Scientist: The target is a DUF4911 domain-containing protein from the Terrabacteria group.

Its sequence is: MTTILGIKLFERVTTAADFQKILSEYGCFIKTRIGLHSVSDGICAPNGIVLIEFIGNDETLAEFEKALNSLGKIEIQKMTFK

The starting minibinder is: SRAAAILAKVMEQLLGLVDLLDVIADNQKYYKVSDKQLLRGYSEVEDLGKAIEAGKVSAEEAVRRRKRIQAAVYRLL

Predicted complex (target, then binder):
Amino acid sequence: MTTILGIKLFERVTTAADFQKILSEYGCFIKTRIGLHSVSDGICAPNGIVLIEFIGNDETLAEFEKALNSLGKIEIQKMTFK
Amino acid sequence: SRAAAILAKVMEQLLGLVDLLDVIADNQKYYKVSDKQLLRGYSEVEDLGKAIEAGKVSAEEAVRRRKRIQAAVYRLL
């Protein structure tokens, strides 16, 4: 089972360390991490998206999502492939 | 005001440093950067960003701190 998470951070600068700490805690379950950055000076420059290829089981995925949601000012979208 | 404009520019530059740290984090094995070094880089950016939002740092000090953070991040490359 492979889950791709799209994680939108609404305050990229002021949540940078807290977000990365969670990723490091689950590092053994993250096969791929890709930060998507703004290509120009847009109105939404303070937010951004990180893509995660997650290889943990459903229970571990739920724990990871709970940790991410505890940050606040975040949105998660998932795609699951069996 | 001039101070507000400078602080807005510093925030924009911090976003650029988050982008660079994301590239390093995406390719962490290639850059041979430890989790501790990476988290330290993100923490420096976050701390300054929070200080700016809270009004706890002058424009001049914000510029000086941003330059030090940038130098530290570039050393990870």

Colleague: Every structure and binding outcome here is a computed prediction, not a laboratory measurement.

Scientist: The first step changes the binder with Ala25→Glu in helix 1 and Glu46→Asn in helix 2. What happens?

Colleague: Binding is predicted to weaken greatly. In the parent, the best design so far, Ala25 rests against target Arg33, while Glu46 hydrogen-bonds to the target backbone at Ala16, Ala17 and Asp18. The variant cannot be placed reliably, so its contacts are unknown.

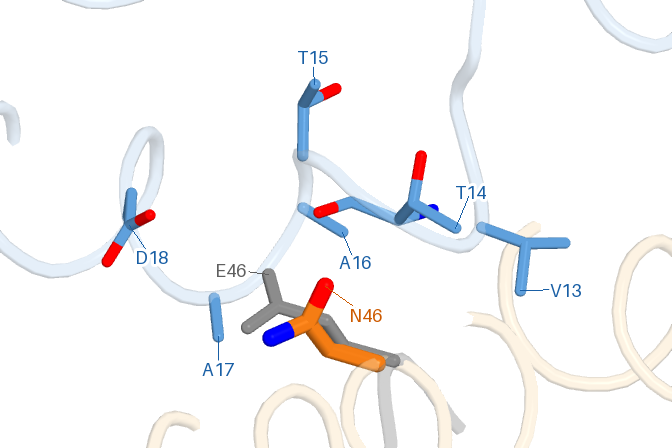
Glu46→Asn near target residues Val13 to Asp18, with the old side chain gray, the new one orange and target residues blue. The close-ups each come from a single predicted structure, whose polar contacts are dashed; the text counts only contacts that most of the models share.

Scientist: What about Glu44→Arg with Glu46→Tyr, both in helix 2?

Colleague: This pair is predicted to strengthen binding, and the variant becomes the parent. Neither side chain at 44 steadily contacts the target. Tyr46 lies against target Thr14, giving up the backbone hydrogen bonds but removing a negative charge near target Asp18. Less repulsion may help, although removing that charge did not suffice in the Asn46 variant. Binder Leu38 and Val45 also gain contact with target Gln20 and Val13, respectively.

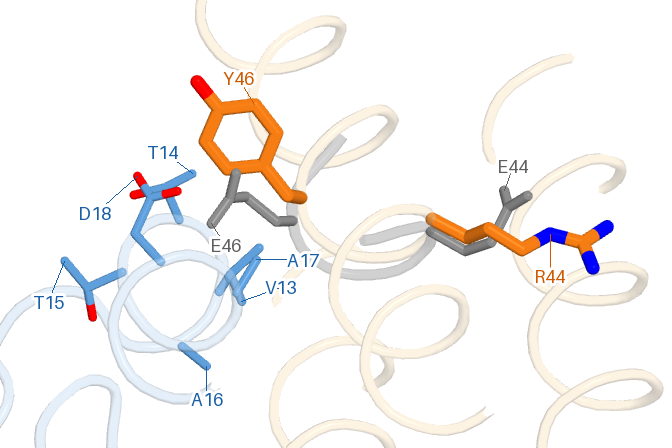
Glu46→Tyr and Glu44→Arg, with target residues Val13 to Asp18.

Scientist: And Tyr46→Trp with Glu53→Tyr, further along that helix?

Colleague: Predicted binding falls sharply. Trp46 adds a hydrogen bond to the backbone of target Thr14, and Tyr53 replaces a like-charge encounter with a hydrogen bond to target Glu11. However, binder Val18 loses target Arg12, and Val45 loses target Val13. The bulky rings may disturb the fit.

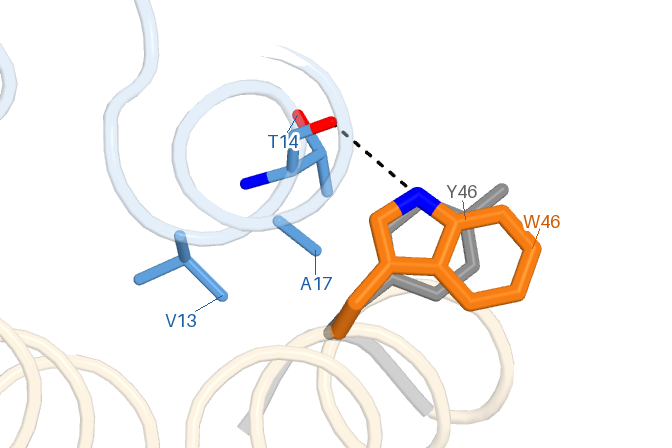
Tyr46→Trp beside target Val13, Thr14 and Ala17.

Scientist: In helix 1, what do Glu12→Leu and Leu14→Arg do?

Colleague: They are predicted to weaken binding severely, leaving no dependable bound arrangement. The parent's Glu12 only grazes target Cys44, while Leu14 makes a hydrophobic contact with target Val13. A long, charged arginine may suit that spot poorly, but its effect is not isolated.

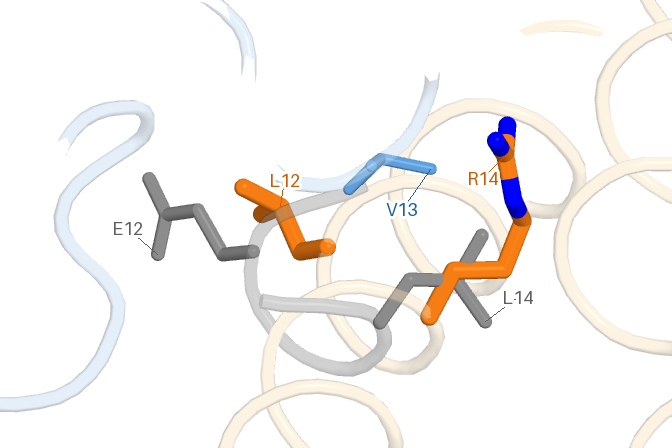
Leu14→Arg and Glu12→Leu, with target Val13.

Scientist: Suppose the changes are Glu12→Asp and Asp22→His.

Colleague: Much weaker binding is expected, and the binder's placement becomes uncertain. In the parent, Asp22 of helix 1 forms a salt bridge and a backbone hydrogen bond with target Arg33. Histidine lacks the negative charge, which plausibly costs more than shortening the peripheral Glu12.

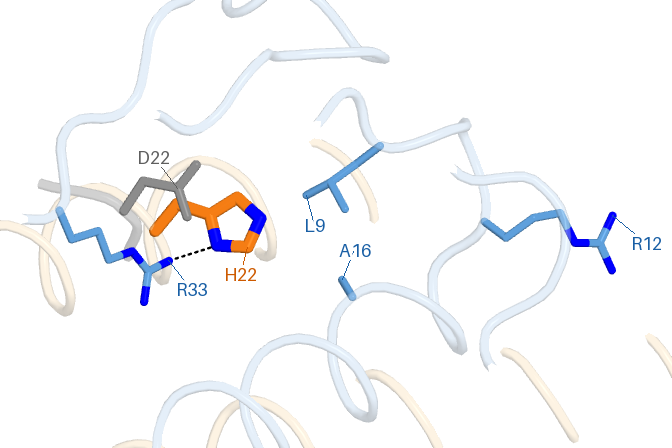
Asp22→His among target Leu9, Arg12, Ala16 and Arg33.

Scientist: How do Leu38→His and Tyr42→Leu fare in helix 2?

Colleague: Modelled binding drops steeply, with no trustworthy complex. The parent's Leu38 touches target Gln20, while Tyr42 covers target Ala16, Ala17 and Gln20 and hydrogen-bonds to Arg33. Leucine has neither the ring nor the hydroxyl, a possible cause, though His38 may contribute.

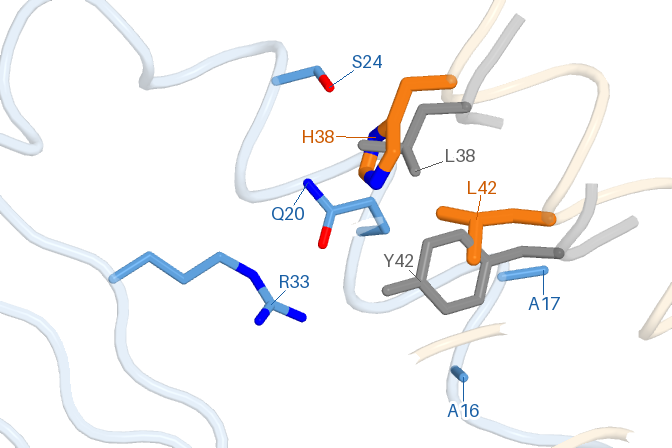
Tyr42→Leu and Leu38→His, overlaid on the parent's pose, with target Ala16, Ala17, Gln20 and Arg33.

Scientist: What follows from Leu15→Pro and Gly49→Pro?

Colleague: A large loss of predicted binding, and no clear docking position. In the parent, Leu15 nestles among target Arg12, Val13, Cys44, Ala45 and Pro46, and Gly49 skims target Val13 and Thr14. Proline lacks the backbone hydrogen that helices need, so these changes may distort helices 1 and 2.

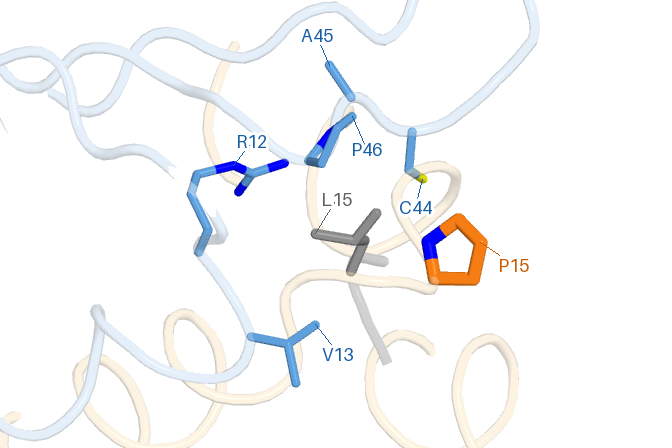
Leu15→Pro, superimposed on the parent's pose, with target Arg12, Val13 and Cys44 to Pro46.

Scientist: This step pairs Asp19→Tyr in helix 1 with Leu38→Ala. What is the result?

Colleague: It is predicted to weaken binding greatly, and the new geometry is unresolved. Tyrosine cannot reproduce Asp19's salt bridge to target Arg12, and alanine has less reach than Leu38 toward target Gln20. Either could matter.

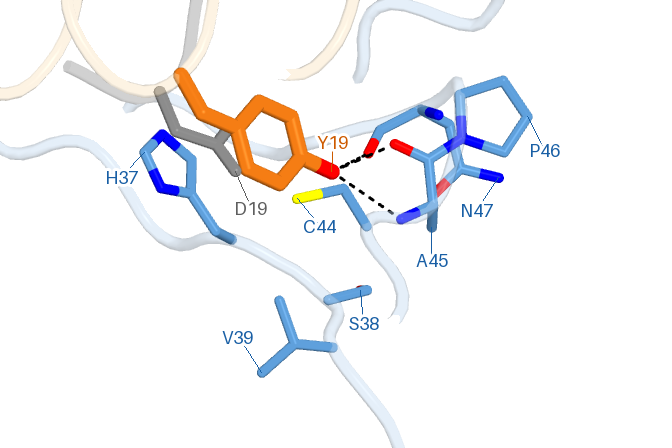
Asp19→Tyr near target His37 to Val39 and Cys44 to Asn47.

Scientist: What about Asp26→Glu in helix 1 and Leu39→Met in helix 2?

Colleague: Computed binding weakens. Glu26 keeps the hydrogen bond to the backbone of target Gly35 but loses the salt bridge to Arg33. That arginine also loses its backbone hydrogen bond with binder Asp22 and its contact with Ala25. Met39 adds target Ala17 to Gln20 and Lys21. The longer acid may fit less neatly, though methionine could share responsibility.

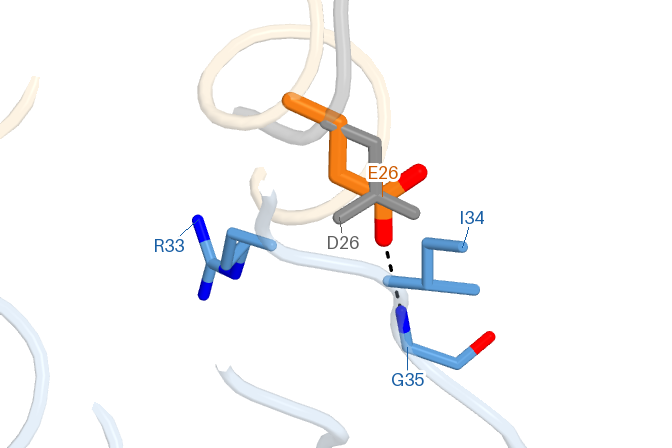
Asp26→Glu beside target Arg33, Ile34 and Gly35.

Scientist: And Lys50→Arg with Glu53→Met, late in helix 2?

Colleague: The prediction is far weaker binding. Arg50 meets target Thr14 as lysine did, Met53 removes the like charge near target Glu11, and binder Val45 loses target Val13. These modest differences do not explain so large a drop.

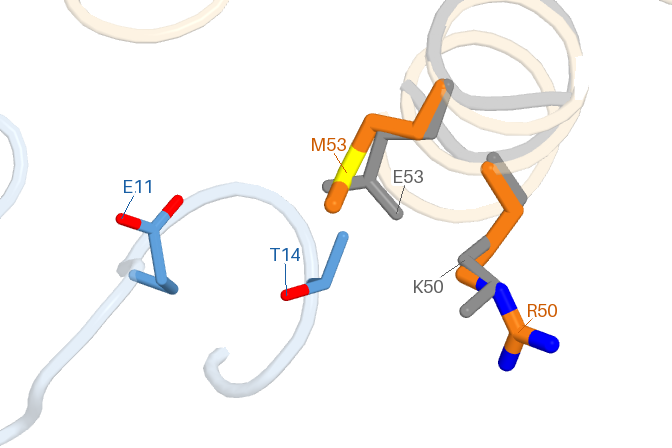
Lys50→Arg and Glu53→Met, with target Glu11 and Thr14.

Scientist: What happens with Gln37→Glu in helix 2 and Tyr74→Lys in helix 3?

Colleague: Together they are predicted to strengthen binding, and both are carried forward. Neither position holds a lasting contact with the target before or after, so the contacts offer no explanation.

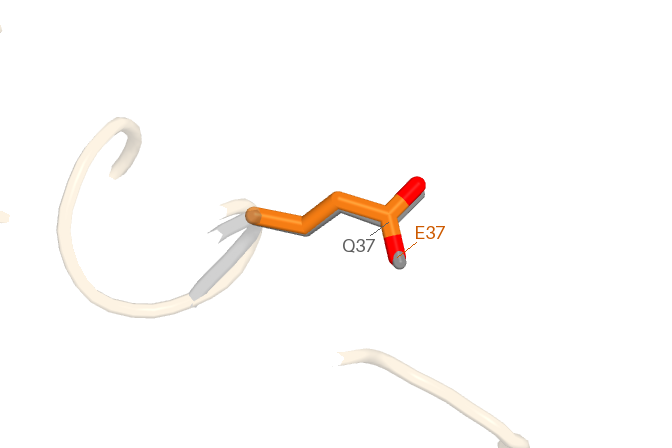
Gln37→Glu, with no target residue close enough to draw.

Scientist: On that parent, how do Leu14→Ile and Tyr42→Thr do?

Colleague: Expected binding is much weaker, with no reliable placement. The parent's Leu14 touches target Val13, and Tyr42 spans target Ala16, Ala17 and Gln20. As with Leu42, losing the broad ring may be costly, but again a second change clouds the cause.

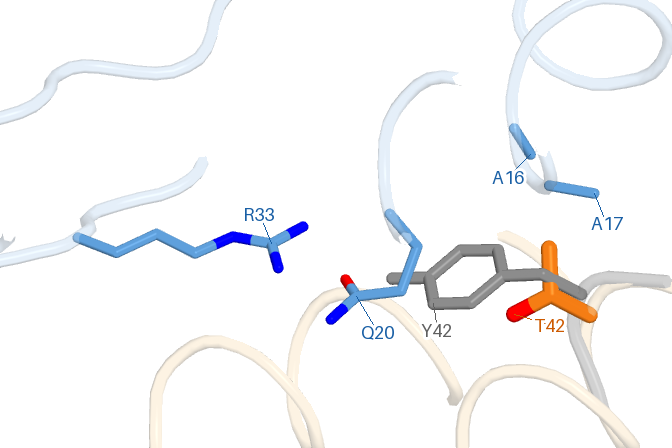
Tyr42→Thr with target Ala16, Ala17, Gln20 and Arg33.

Scientist: Then Ala25→Asn with Tyr46→Val?

Colleague: These are predicted to weaken binding sharply. Asn25 stays against target Arg33 and adds a hydrogen bond to Gln20, while Val46 reaches target Ala16 and Ala17 as well as Thr14. Yet binder Leu38 and Val45 lose target Gln20 and Val13, so the local gains may come at the expense of the wider fit.

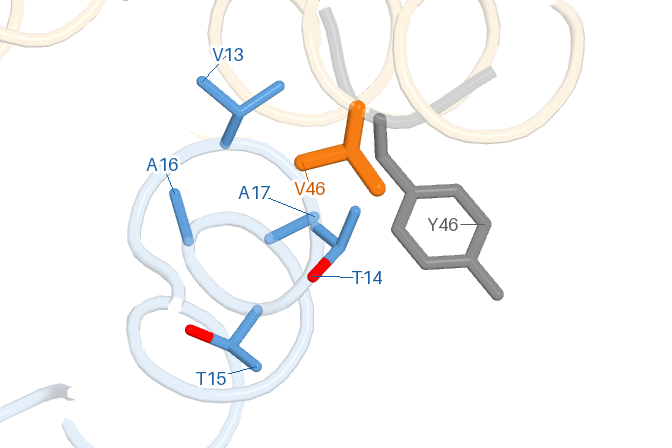
Tyr46→Val beside target residues Val13 to Ala17.

Scientist: What do Leu14→Asp and Tyr46→Lys give?

Colleague: Predicted binding is about unchanged, so the parent stays. Lys46 keeps target Thr14, adds Ala17 and forms a salt bridge with Asp18. Asp14 still touches target Val13, but binder Met11 and Val45 no longer do. A favorable charge pair may be offsetting poorer hydrophobic cover.

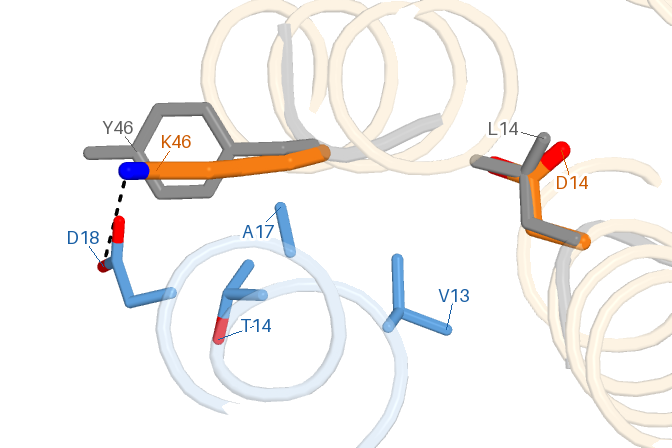
Tyr46→Lys and Leu14→Asp, with target Val13, Thr14, Ala17 and Asp18.

Scientist: And Tyr46→Lys with Gln13→Glu in helix 1?

Colleague: That combination is predicted to strengthen binding and gives the new parent. Binder position 13 has no stable target contact either way. Lys46 again pairs with target Asp18, now without losses around target Val13. This suggests that lysine helps and Asp14 masked the benefit, though Glu13 could contribute.

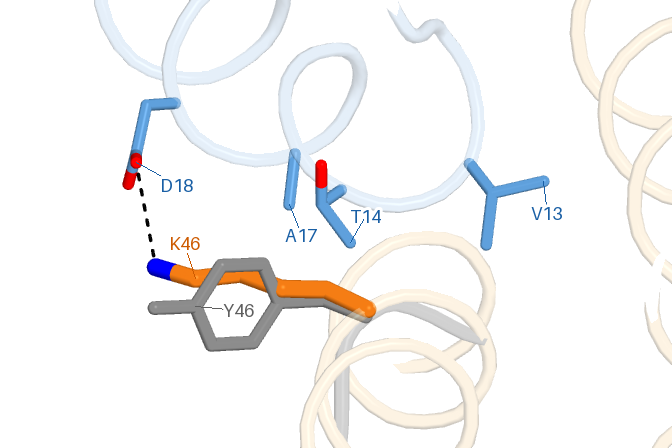
Tyr46→Lys near target Val13, Thr14, Ala17 and Asp18.

Scientist: From there, what about Asp26→Glu and Lys46→Gln?

Colleague: Modelled binding holds roughly level, and neither change is kept. The salt bridges from these positions to target Arg33 and Asp18 disappear. Gln46 instead hydrogen-bonds to target Asp18 and the backbone of Ala16, Ala17 and Asp18, which may compensate.

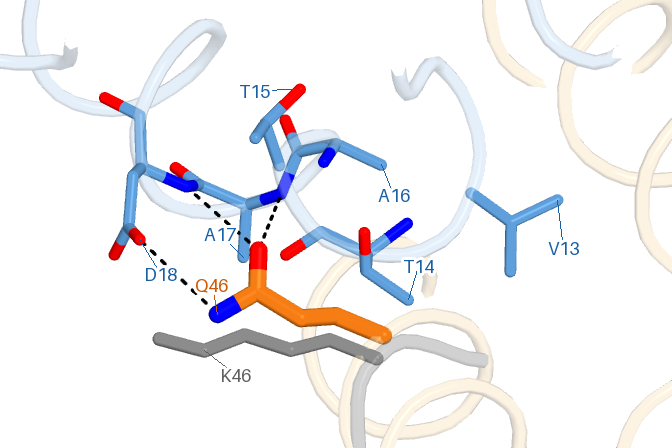
Lys46→Gln alongside target residues Val13 to Asp18.

Scientist: How about Glu12→Gly with Leu14→Met?

Colleague: There is little difference in predicted binding, so the parent remains. Gly12 gives up a faint touch on target Cys44, and Met14 takes over leucine's contact with target Val13. Another flexible hydrophobic side chain seems acceptable there.

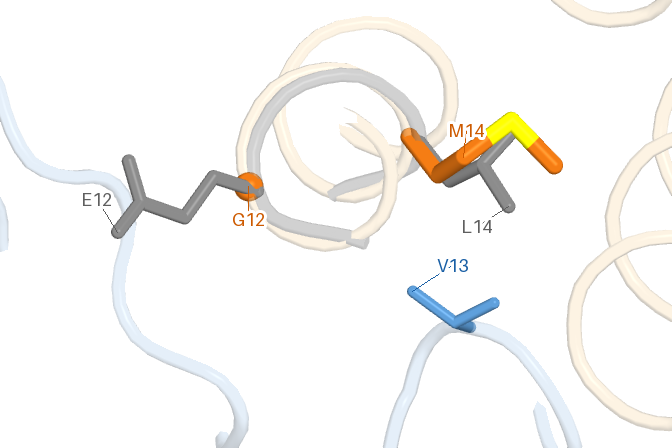
Leu14→Met and Glu12→Gly, with target Val13.

Scientist: What comes of Ala25→Gly and Lys50→Tyr?

Colleague: Binding is predicted to weaken. Gly25 scarcely reaches target Arg33, where alanine sat snugly, while Tyr50 maintains contact with target Thr14. Losing a methyl group and loosening the helix might outweigh gains elsewhere, such as a hydrogen bond from binder Asp19 to target His37. Tyr50 could also carry a cost.

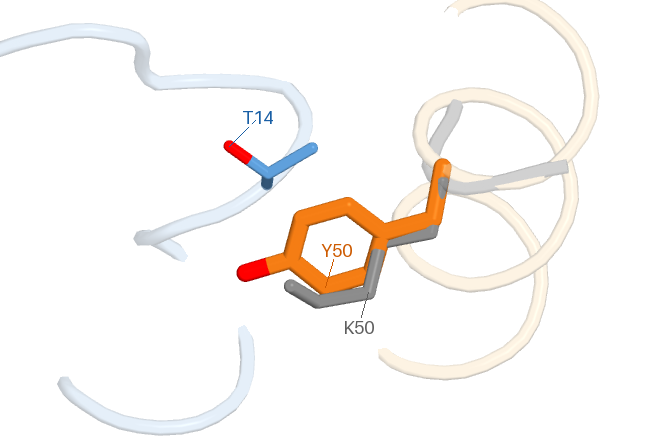
Lys50→Tyr beside target Thr14.

Scientist: And Asp19→Lys with Lys50→Phe?

Colleague: This step lowers predicted affinity. Lys19 lies against target His37 and gives up the salt bridge to Arg12, while Phe50 still meets target Thr14. Reversing the charge near an arginine is a plausible cause, though not separable from the change at 50.

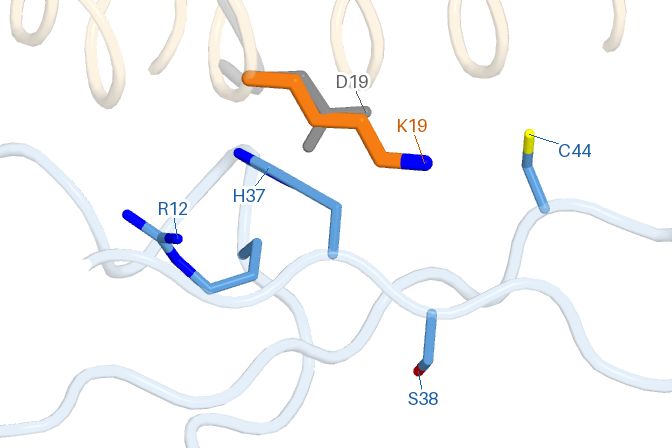
Asp19→Lys with target Arg12, His37, Ser38 and Cys44.

Scientist: Which design is best overall?

Colleague: The one carrying Gln13→Glu, Gln37→Glu, Glu44→Arg, Glu46→Lys and Tyr74→Lys. It is predicted to bind far more strongly than the start, with a confidently modelled interface.

Its sequence is: SRAAAILAKVMEELLGLVDLLDVIADNQKYYKVSDKELLRGYSRVKDLGKAIEAGKVSAEEAVRRRKRIQAAVKRLL

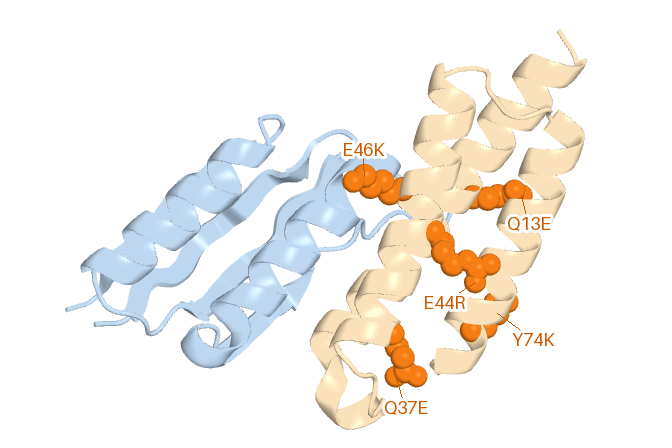
The whole final complex, with the target pale blue, the binder pale orange and side chains that differ from the start as orange spheres.

Scientist: So what does this target want from a binder?

Colleague: In helix 1, the predictions favor aspartates at 19, 22 and 26 facing target Arg12 and Arg33, with a small alanine at 25. They also favor hydrophobic cover for target Val13 from binder Met11, Leu14, Leu15 and Val45, with methionine tolerated at 14.

In helix 2, they favor Tyr42 across target Ala16, Ala17 and Gln20, supported by binder Leu38 and Leu39. Position 46 appears best served by a long side chain that complements target Asp18, either lysine through charge or glutamine through hydrogen bonds. Lys50 against target Thr14 seems worth retaining, since every variant replacing it has weaker predicted binding.

Because the changes come in pairs, these individual preferences are inferences. The predictions argue against prolines in the contacting helices, removing the acids that face the arginines, shrinking Tyr42, and gaining a local hydrogen bond at the cost of the surrounding packing.